# A nanobody against a DUF5955 family protein

The starting design was a nanobody set against a largely helical patch of a DUF5955 family protein from Actinoallomurus. All structures and binding effects described here were computed, and none was measured.

Target sequence: MGDLNISGGNQGPINTGSGTQDNRNMTIGVAGSPAAEDALTRLERLLDEHAPRLEEGDEARADLDDVRDQARKEKPDERRLADTLKRLSERVAAVGALAVAVKEVAAKLGVRLP

Starting nanobody, numbered sequentially rather than by an antibody scheme: QVQLVESGGGLVQSGDSLRLSCTASGRTSSIYAMGWYRQAPGKRRELVADISSDGSTTYADSVKGRFTISRDNTKDTVYLQMNSLKPEDTAVYYCNAVAGEEFEDYWGKGTQVTVSS

A model of the two together, with the target as the first chain:
Amino acid sequence: MGDLNISGGNQGPINTGSGTQDNRNMTIGVAGSPAAEDALTRLERLLDEHAPRLEEGDEARADLDDVRDQARKEKPDERRLADTLKRLSERVAAVGALAVAVKEVAAKLGVRLP
Amino acid sequence: QVQLVESGGGLVQSGDSLRLSCTASGRTSSIYAMGWYRQAPGKRRELVADISSDGSTTYADSVKGRFTISRDNTKDTVYLQMNSLKPEDTAVYYCNAVAGEEFEDYWGKGTQVTVSS
């Protein structure tokens, strides 16, 4: 009965990922919290409704798209996110409802606007 | 529904101060922000200042350092203190509130501010 080492050792190597850190995966699960997604959806609807009143409506849409893309990443670039939200806030300031909706998105994403 | 009543406008000289006030009534518990906009003849309406329910404020660059928005925290009244007024500040000033789950804009009827040189 030769000891073949292993076969039993059919191992898939088990436990080699001592770095399996759930916190990285868990971080990604929070990026799209339901509250943040609801806020982004409301902002998108309001932007669709009010874009004709904005001088930079296309640019505001691009900012919103960038915010959404960043918010869905495993590790959002927080400085870029804050800069984009500030620029978006400035571009929509003429419409109060949009200004509030951008501030709500910022709050749900944990971004402080100046 | 939210209804807004402004007061405090008038005719003043360059360098003078005025204080505008705006009182909201109706379903005011749903207000997220209140603020002031202004519109001069031939120009688009522009934001002057706003204050969110958490107390944070935003100002147009043209009024920073001269105007201050504030709010009575126990009431639905906001104020705009306007110091060092210039003829360029001449406009109708409108109070705005954003309220309701779908973020509806409510507007007052406006109050005239005229600054003569």

The binder's CDR3 loop lay across two target helices, one carrying Arg42, Arg45 and Leu46, the other Gly96, Ala97 and Val100. CDR1 touched the target's Val100, and CDR2 reached its Lys103. In the binder's framework, Tyr37 hydrogen-bonded to the target backbone at Ala93 and Gly96, while Arg44 formed a salt bridge with the target's Glu55.

## CDR3 across the two helices

The first variant was Phe103Tyr. The binder's Phe103 had packed against the target's Arg42, Leu46, Ala97, Val100, Ala101 and Glu104. Predicted affinity was essentially unchanged, so the starting design remained the current lead. Tyrosine kept most of that packing, apart from Ala97 and Glu104, suggesting that the site could accommodate a hydroxyl.

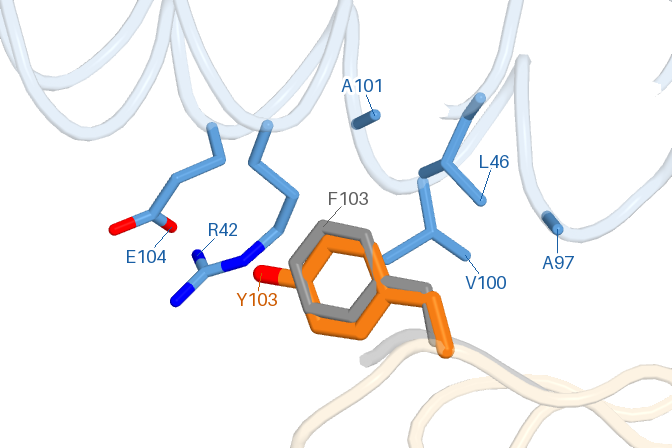
Phe103Tyr near target Arg42, Leu46, Val100 and Glu104, with the old side chain gray, the new one orange and target residues blue. These views use one predicted model apiece and draw its polar contacts as dashes; a bond that most other predictions lack is treated as absent in the text.

Glu102Phe replaced the binder's salt-bridge partner for the target's Arg45. It came out level in the prediction and was not kept. The ring only grazed Arg45 and Leu46, while the binder's Leu47 gained packing on the target's Ala93, perhaps offsetting the lost charge pair.

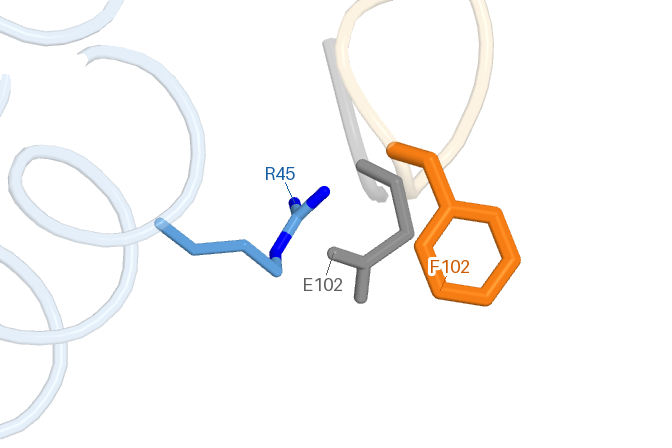
Glu102Phe beside the target's Arg45.

Val98Trp enlarged a CDR3 residue that rested on the target's Gly96, Ala97 and Val100. Predicted affinity was far lower, and the complex had no reliable arrangement. Glycine and alanine let a partner approach a helix closely, which probably left no room for an indole.

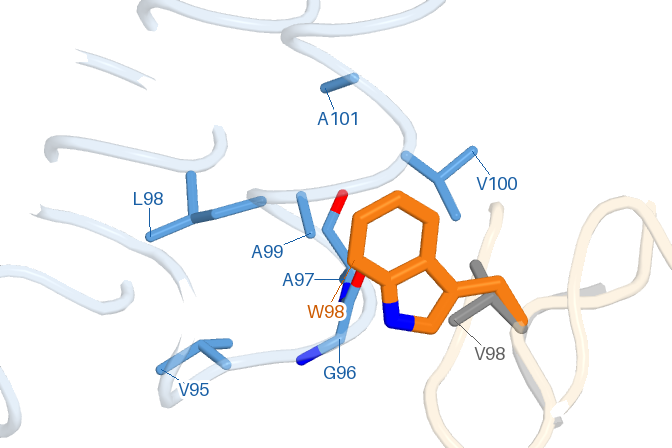
Val98Trp laid onto the earlier design's pose, near target Gly96, Ala97 and Val100.

## CDR2 and the edge of CDR3

Ser52Arg altered a CDR2 serine that only brushed the target's Lys103. This variant fell far behind in the prediction, without a dependable pose. A positive charge beside the lysine may have been repelled.

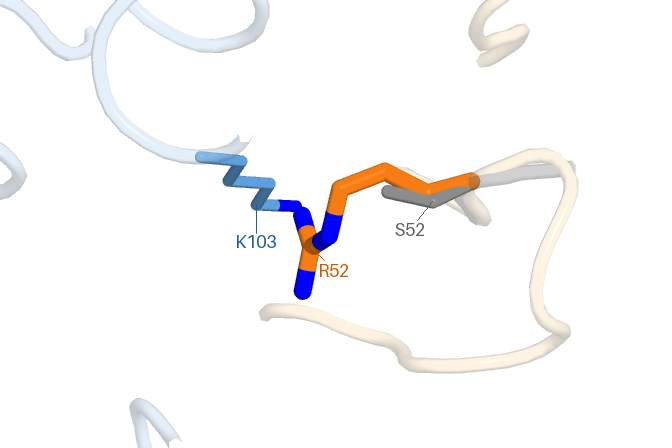
Ser52Arg overlaid on the earlier design's pose, beside the target's Lys103.

In CDR3, Glu101Leu changed a residue in marginal contact with the target's Arg42. The prediction hardly moved, and the swap was set aside. Leucine stayed just as peripheral. Elsewhere, the binder's Leu47 gained packing on the target's Ala93, and its Arg44 lost the salt bridge to Glu55.

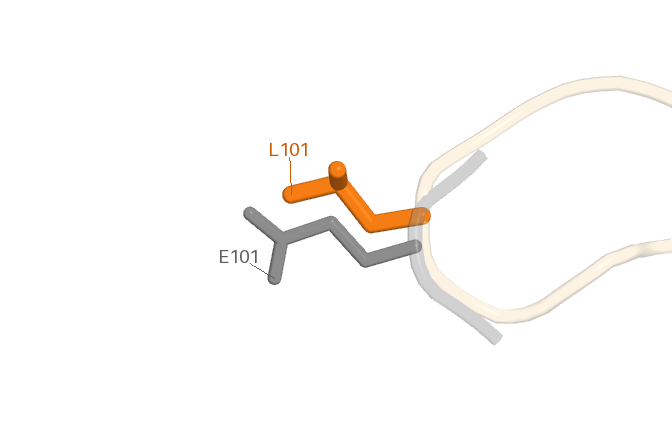
Glu101Leu, with no target residue close enough to be drawn.

Glu102Asp shortened the acid that paired with the target's Arg45. Predicted affinity was higher, and this variant became the current lead. The salt bridge persisted, so the contacts alone did not explain the gain. A shorter side chain may have given up less freedom in forming it.

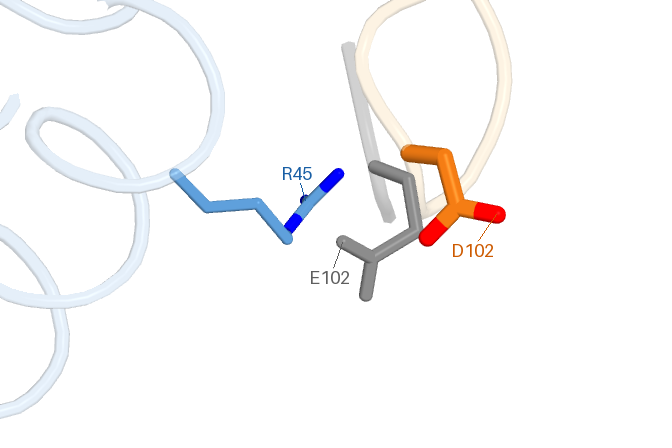
Glu102Asp beside the target's Arg45.

## The two-helix surface and its surroundings

Glu101Trp + Phe103Met combined a swap at the binder's slight contact with the target's Arg42 and one at the ring spanning both helices. The pair came out far behind the current lead in the prediction. Tryptophan still scarcely reached Arg42, and methionine kept the ring's contacts except Ala97. Such small differences did not account for the drop or show which swap caused it.

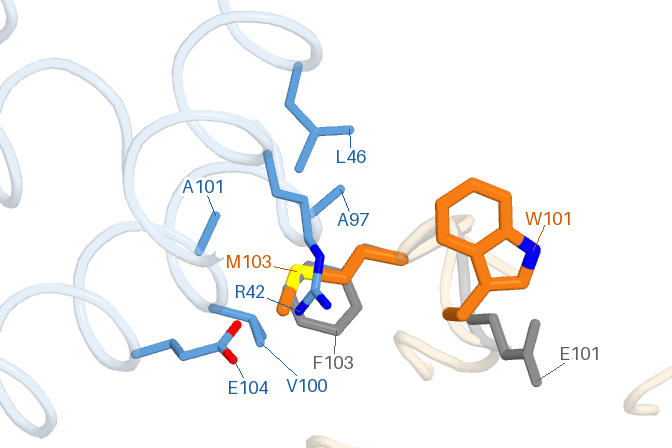
Glu101Trp + Phe103Met near target Arg42, Leu46, Ala97, Val100 and Glu104.

Thr58Ser + Phe103Tyr revisited that ring and trimmed a CDR2 threonine that, in the current lead, lightly touched the target's Lys103. Predicted affinity was lower. Yet serine hydrogen-bonded to Lys103, and tyrosine to the target's Arg42 and Glu104. Exposed polar groups already bond with water, so new hydrogen bonds need not help. Tyrosine had been neutral on the starting design, but neither swap was tested alone on this background.

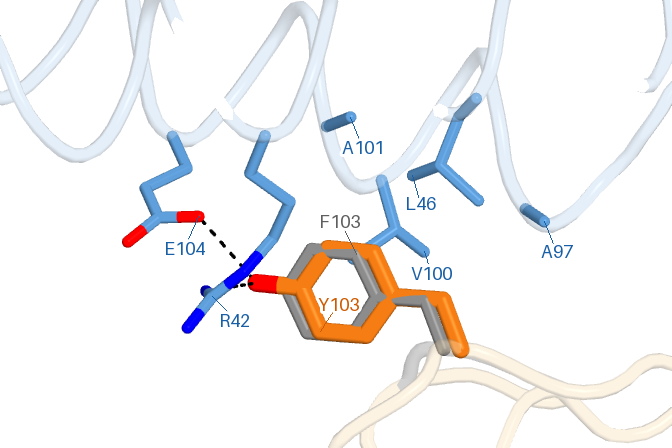
The Phe103Tyr swap of this variant, near target Arg42, Leu46 and Glu104.

Asp105Phe replaced a CDR3 residue that packed on the target's Gly96 and Ala97 and hydrogen-bonded to the Ala97 backbone. Predicted affinity dropped sharply, and no trustworthy pose emerged. Exposed backbone amides near the start of a helix often suit an aspartate, whereas a phenyl ring offers them no comparable partner.

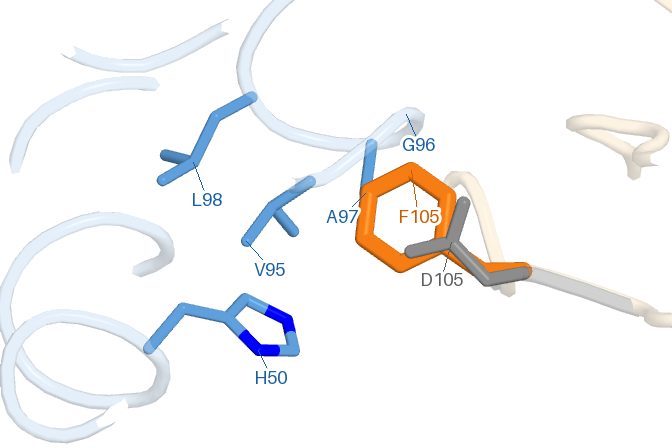
Asp105Phe laid onto the earlier design's pose, near target His50, Gly96 and Ala97.

Ser52Tyr + Phe103Arg changed both the serine at the fringe of the target's Lys103 and the ring lying across its Leu46 and Val100. This variant came out ahead in the prediction and became the current lead, retaining Asp102. Tyr52 packed on the target's Val100 and Lys103, and the binder's Ser56 gained a hydrogen bond to that lysine. Arg103 packed on the target's Arg42, Leu46 and Glu104 and formed a salt bridge with Glu104, despite the like charge of Arg42 nearby. Tyrosine may have covered Val100 as position 103 took on a charged role, though the credit could not be divided.

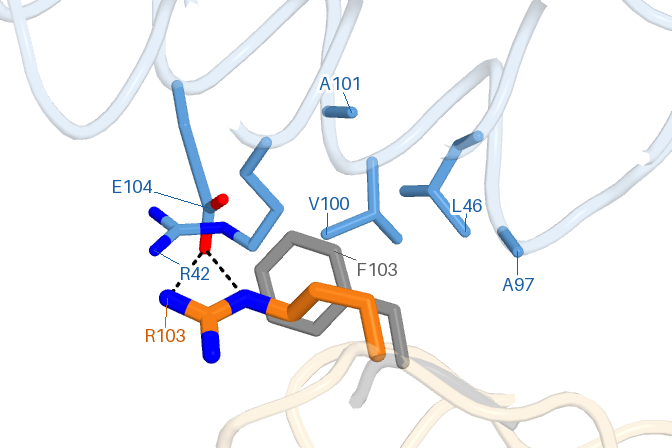
The Phe103Arg swap of this variant, near target Arg42, Leu46 and Glu104.

## Around the target's Val100 and Lys103

Val98His returned to the binder valine seated on the target's Gly96, Ala97 and Val100. The prediction put it far behind, with its placement uncertain. As with tryptophan, a larger ring probably fitted this close, nonpolar contact poorly.

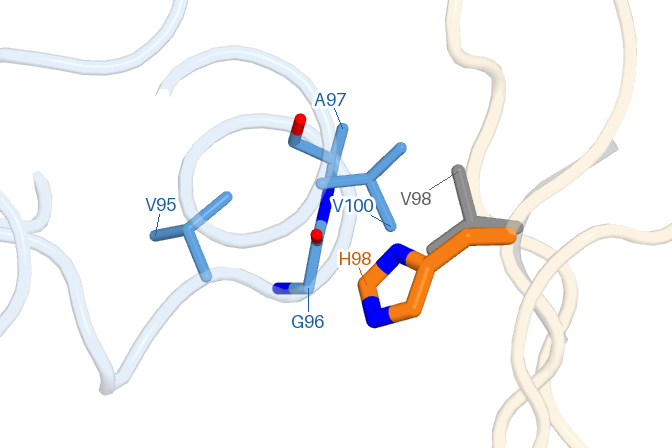
Val98His overlaid on the earlier design's pose, near target Gly96, Ala97 and Val100.

Tyr52Leu removed the binder ring that lay against the target's Val100 and Lys103. Predicted affinity was lower. Leucine packed only on Lys103, while the binder's Tyr32 lost Val100 and its Ser56 lost the hydrogen bond to Lys103. The binder's Asp50 and Thr58 engaged that lysine instead, and its Asp105 bonded to the Gly96 backbone. These gains apparently did not make up for reduced coverage of Val100.

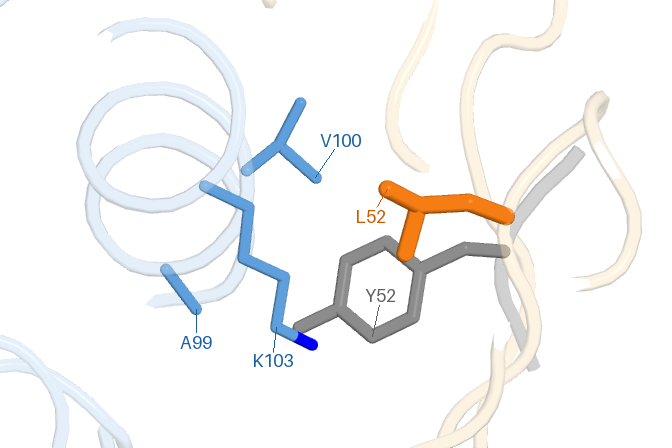
Tyr52Leu near target Ala99, Val100 and Lys103.

Arg103Lys kept the positive charge of the binder residue that paired with the target's Glu104 and packed on Arg42 and Leu46. It finished far behind in the prediction and gave no convincing pose. Charge alone therefore seemed insufficient. Arginine's flat guanidinium may have packed somewhat like the earlier aromatic rings, which lysine's tip cannot do.

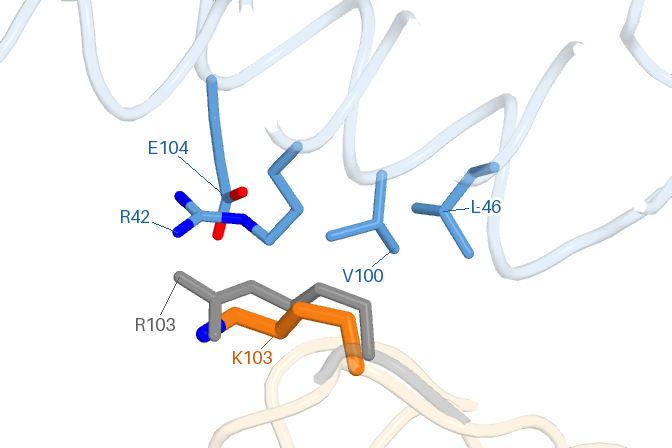
Arg103Lys laid onto the earlier design's pose, near target Arg42, Leu46, Val100 and Glu104.

Asp54Glu + Ser56Trp altered two CDR2 neighbors of the target's Lys103: the aspartate had skimmed it, and the serine had hydrogen-bonded to it. Predicted affinity was much lower. Glutamate made no stable contact and tryptophan hardly met the lysine, although the binder's Asp105 gained a bond to the target's Gly96 backbone. Losing short polar partners for Lys103 was a plausible cause, but the swaps were not separated.

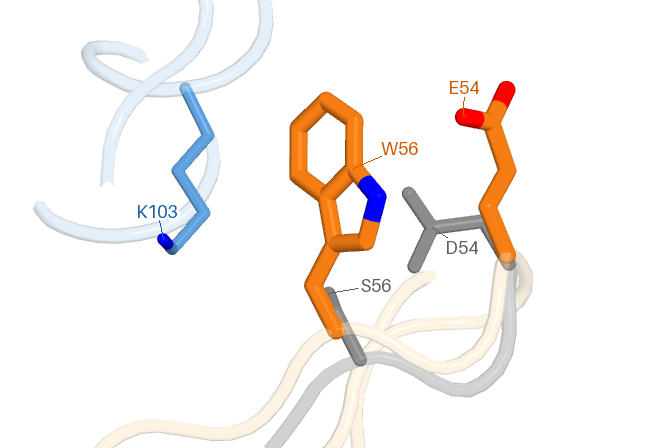
Asp54Glu + Ser56Trp beside the target's Lys103.

Tyr32Ile + Tyr52Phe exchanged the CDR1 and CDR2 tyrosines that packed on the target's Val100, with Tyr52 also touching Lys103. Together they came out far behind in the prediction. Both replacements kept those contacts, and the binder's Glu101 added a backbone hydrogen bond with the target's Arg42. The contacts left the loss unexplained, though either hydroxyl or the CDR1 ring may have mattered.

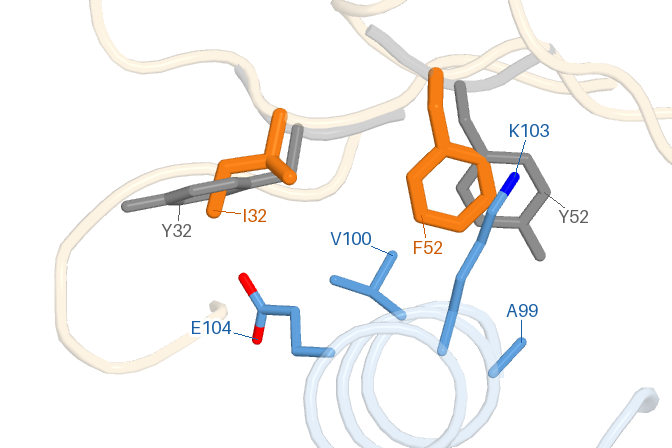
Tyr32Ile + Tyr52Phe near target Ala99, Val100, Lys103 and Glu104.

Tyr52Trp + Arg103Gln enlarged the binder's ring on the target's Val100 and Lys103 and neutralized its partner for Glu104. Predicted affinity fell steeply, and the pose was too uncertain to interpret. Crowding by tryptophan, loss of the salt bridge, or both could have been responsible.

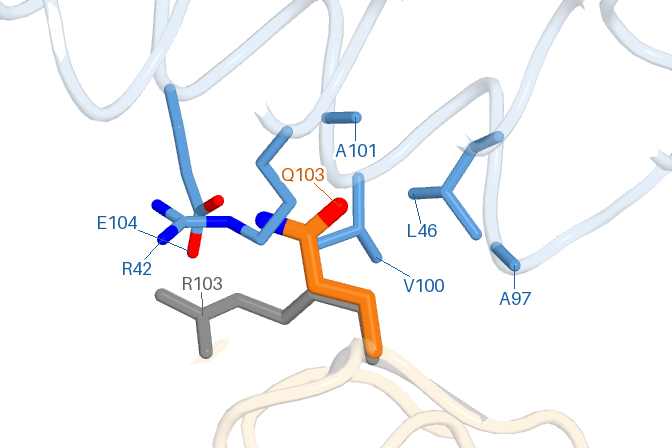
The Arg103Gln swap of this variant, overlaid on the earlier design's pose near target Arg42, Leu46 and Glu104.

## Around the target's Gly96 and Ala97

Asp105Tyr replaced the binder aspartate that sat on the target's Gly96 and Ala97 and bonded to the Ala97 backbone. It trailed the current lead by a wide margin in the prediction, with no settled pose. Tyrosine can hydrogen-bond, but its hydroxyl probably lay too far out to stand in for the short carboxylate.

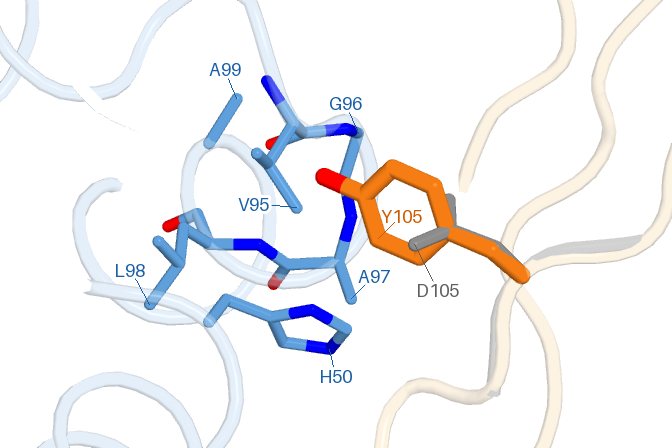
Asp105Tyr laid onto the earlier design's pose, near target His50, Gly96 and Ala97.

Asp105Phe was then tried at the same backbone contact, now with Tyr52 and Arg103 present in the binder. Predicted affinity was again far lower, and the binder could not be placed reliably. The repeat suggested that this site disfavored a bulky ring on either background.

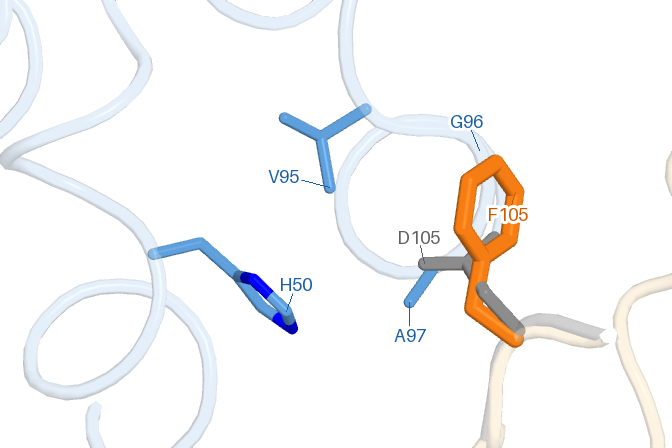
Asp105Phe overlaid on the earlier design's pose, near target His50, Val95, Gly96 and Ala97.

Asp50Phe changed a CDR2 residue that had paired with the target's Lys103 at the start but had no consistent contact in the current lead. Predicted affinity was higher, and the swap was kept. Phe50 packed on the target's Gly96, while the binder's Asp105 gave up its packing there. Glycine leaves a flat patch of backbone exposed, and covering it with a ring was probably more useful than keeping an unpaired charge nearby.

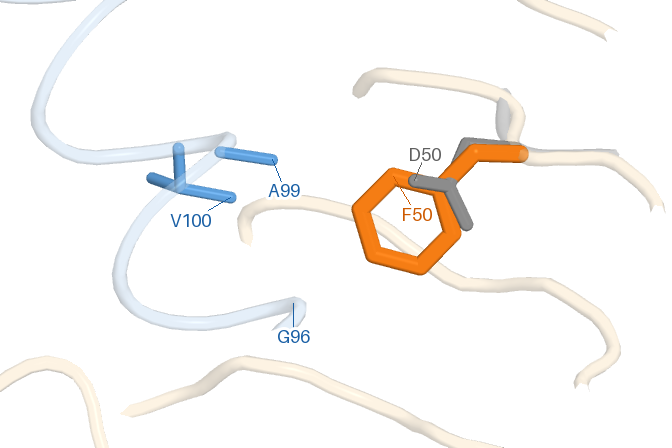
Asp50Phe near target Gly96, Ala99 and Val100.

## The assembled interface

The best design overall carried Asp50Phe + Ser52Tyr + Glu102Asp + Phe103Arg. It came out far ahead of the start in the prediction, with a confidently modelled interface.

Final nanobody: QVQLVESGGGLVQSGDSLRLSCTASGRTSSIYAMGWYRQAPGKRRELVAFIYSDGSTTYADSVKGRFTISRDNTKDTVYLQMNSLKPEDTAVYYCNAVAGEDREDYWGKGTQVTVSS

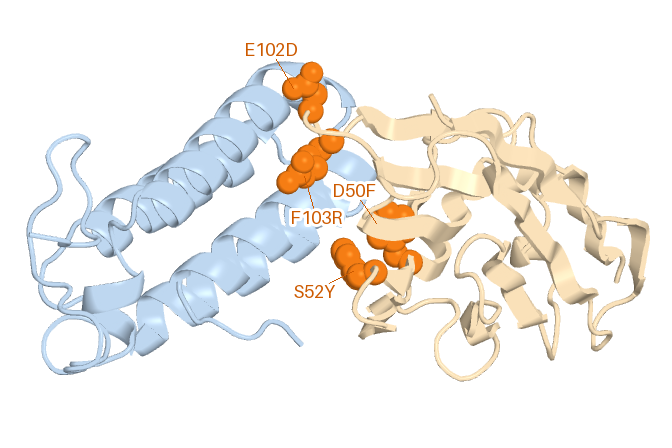
The whole final complex, with the target pale blue, the binder pale orange and the side chains that differ from the start as orange spheres.

The predictions favor close packing over the target's Gly96, Ala97 and Val100. The binder supplies this through a compact Val98, phenylalanine at 50 and tyrosines at 32 and 52, with Asp105 bonded to the Ala97 backbone. Framework Tyr37, Arg44 and Leu47 add contacts but were never varied.

Around that core, the predictions favor binder Asp102 for the target's Arg45, binder Arg103 (alongside Tyr52) for its Glu104, and the short polar Asp54 and Ser56 for its Lys103. They argue against rings at binder positions 98 and 105, arginine or leucine at 52, and lysine in place of Arg103. At this target, the predicted preference is for side chains of the right shape and reach, since matching a charge or adding hydrogen bonds was not always enough.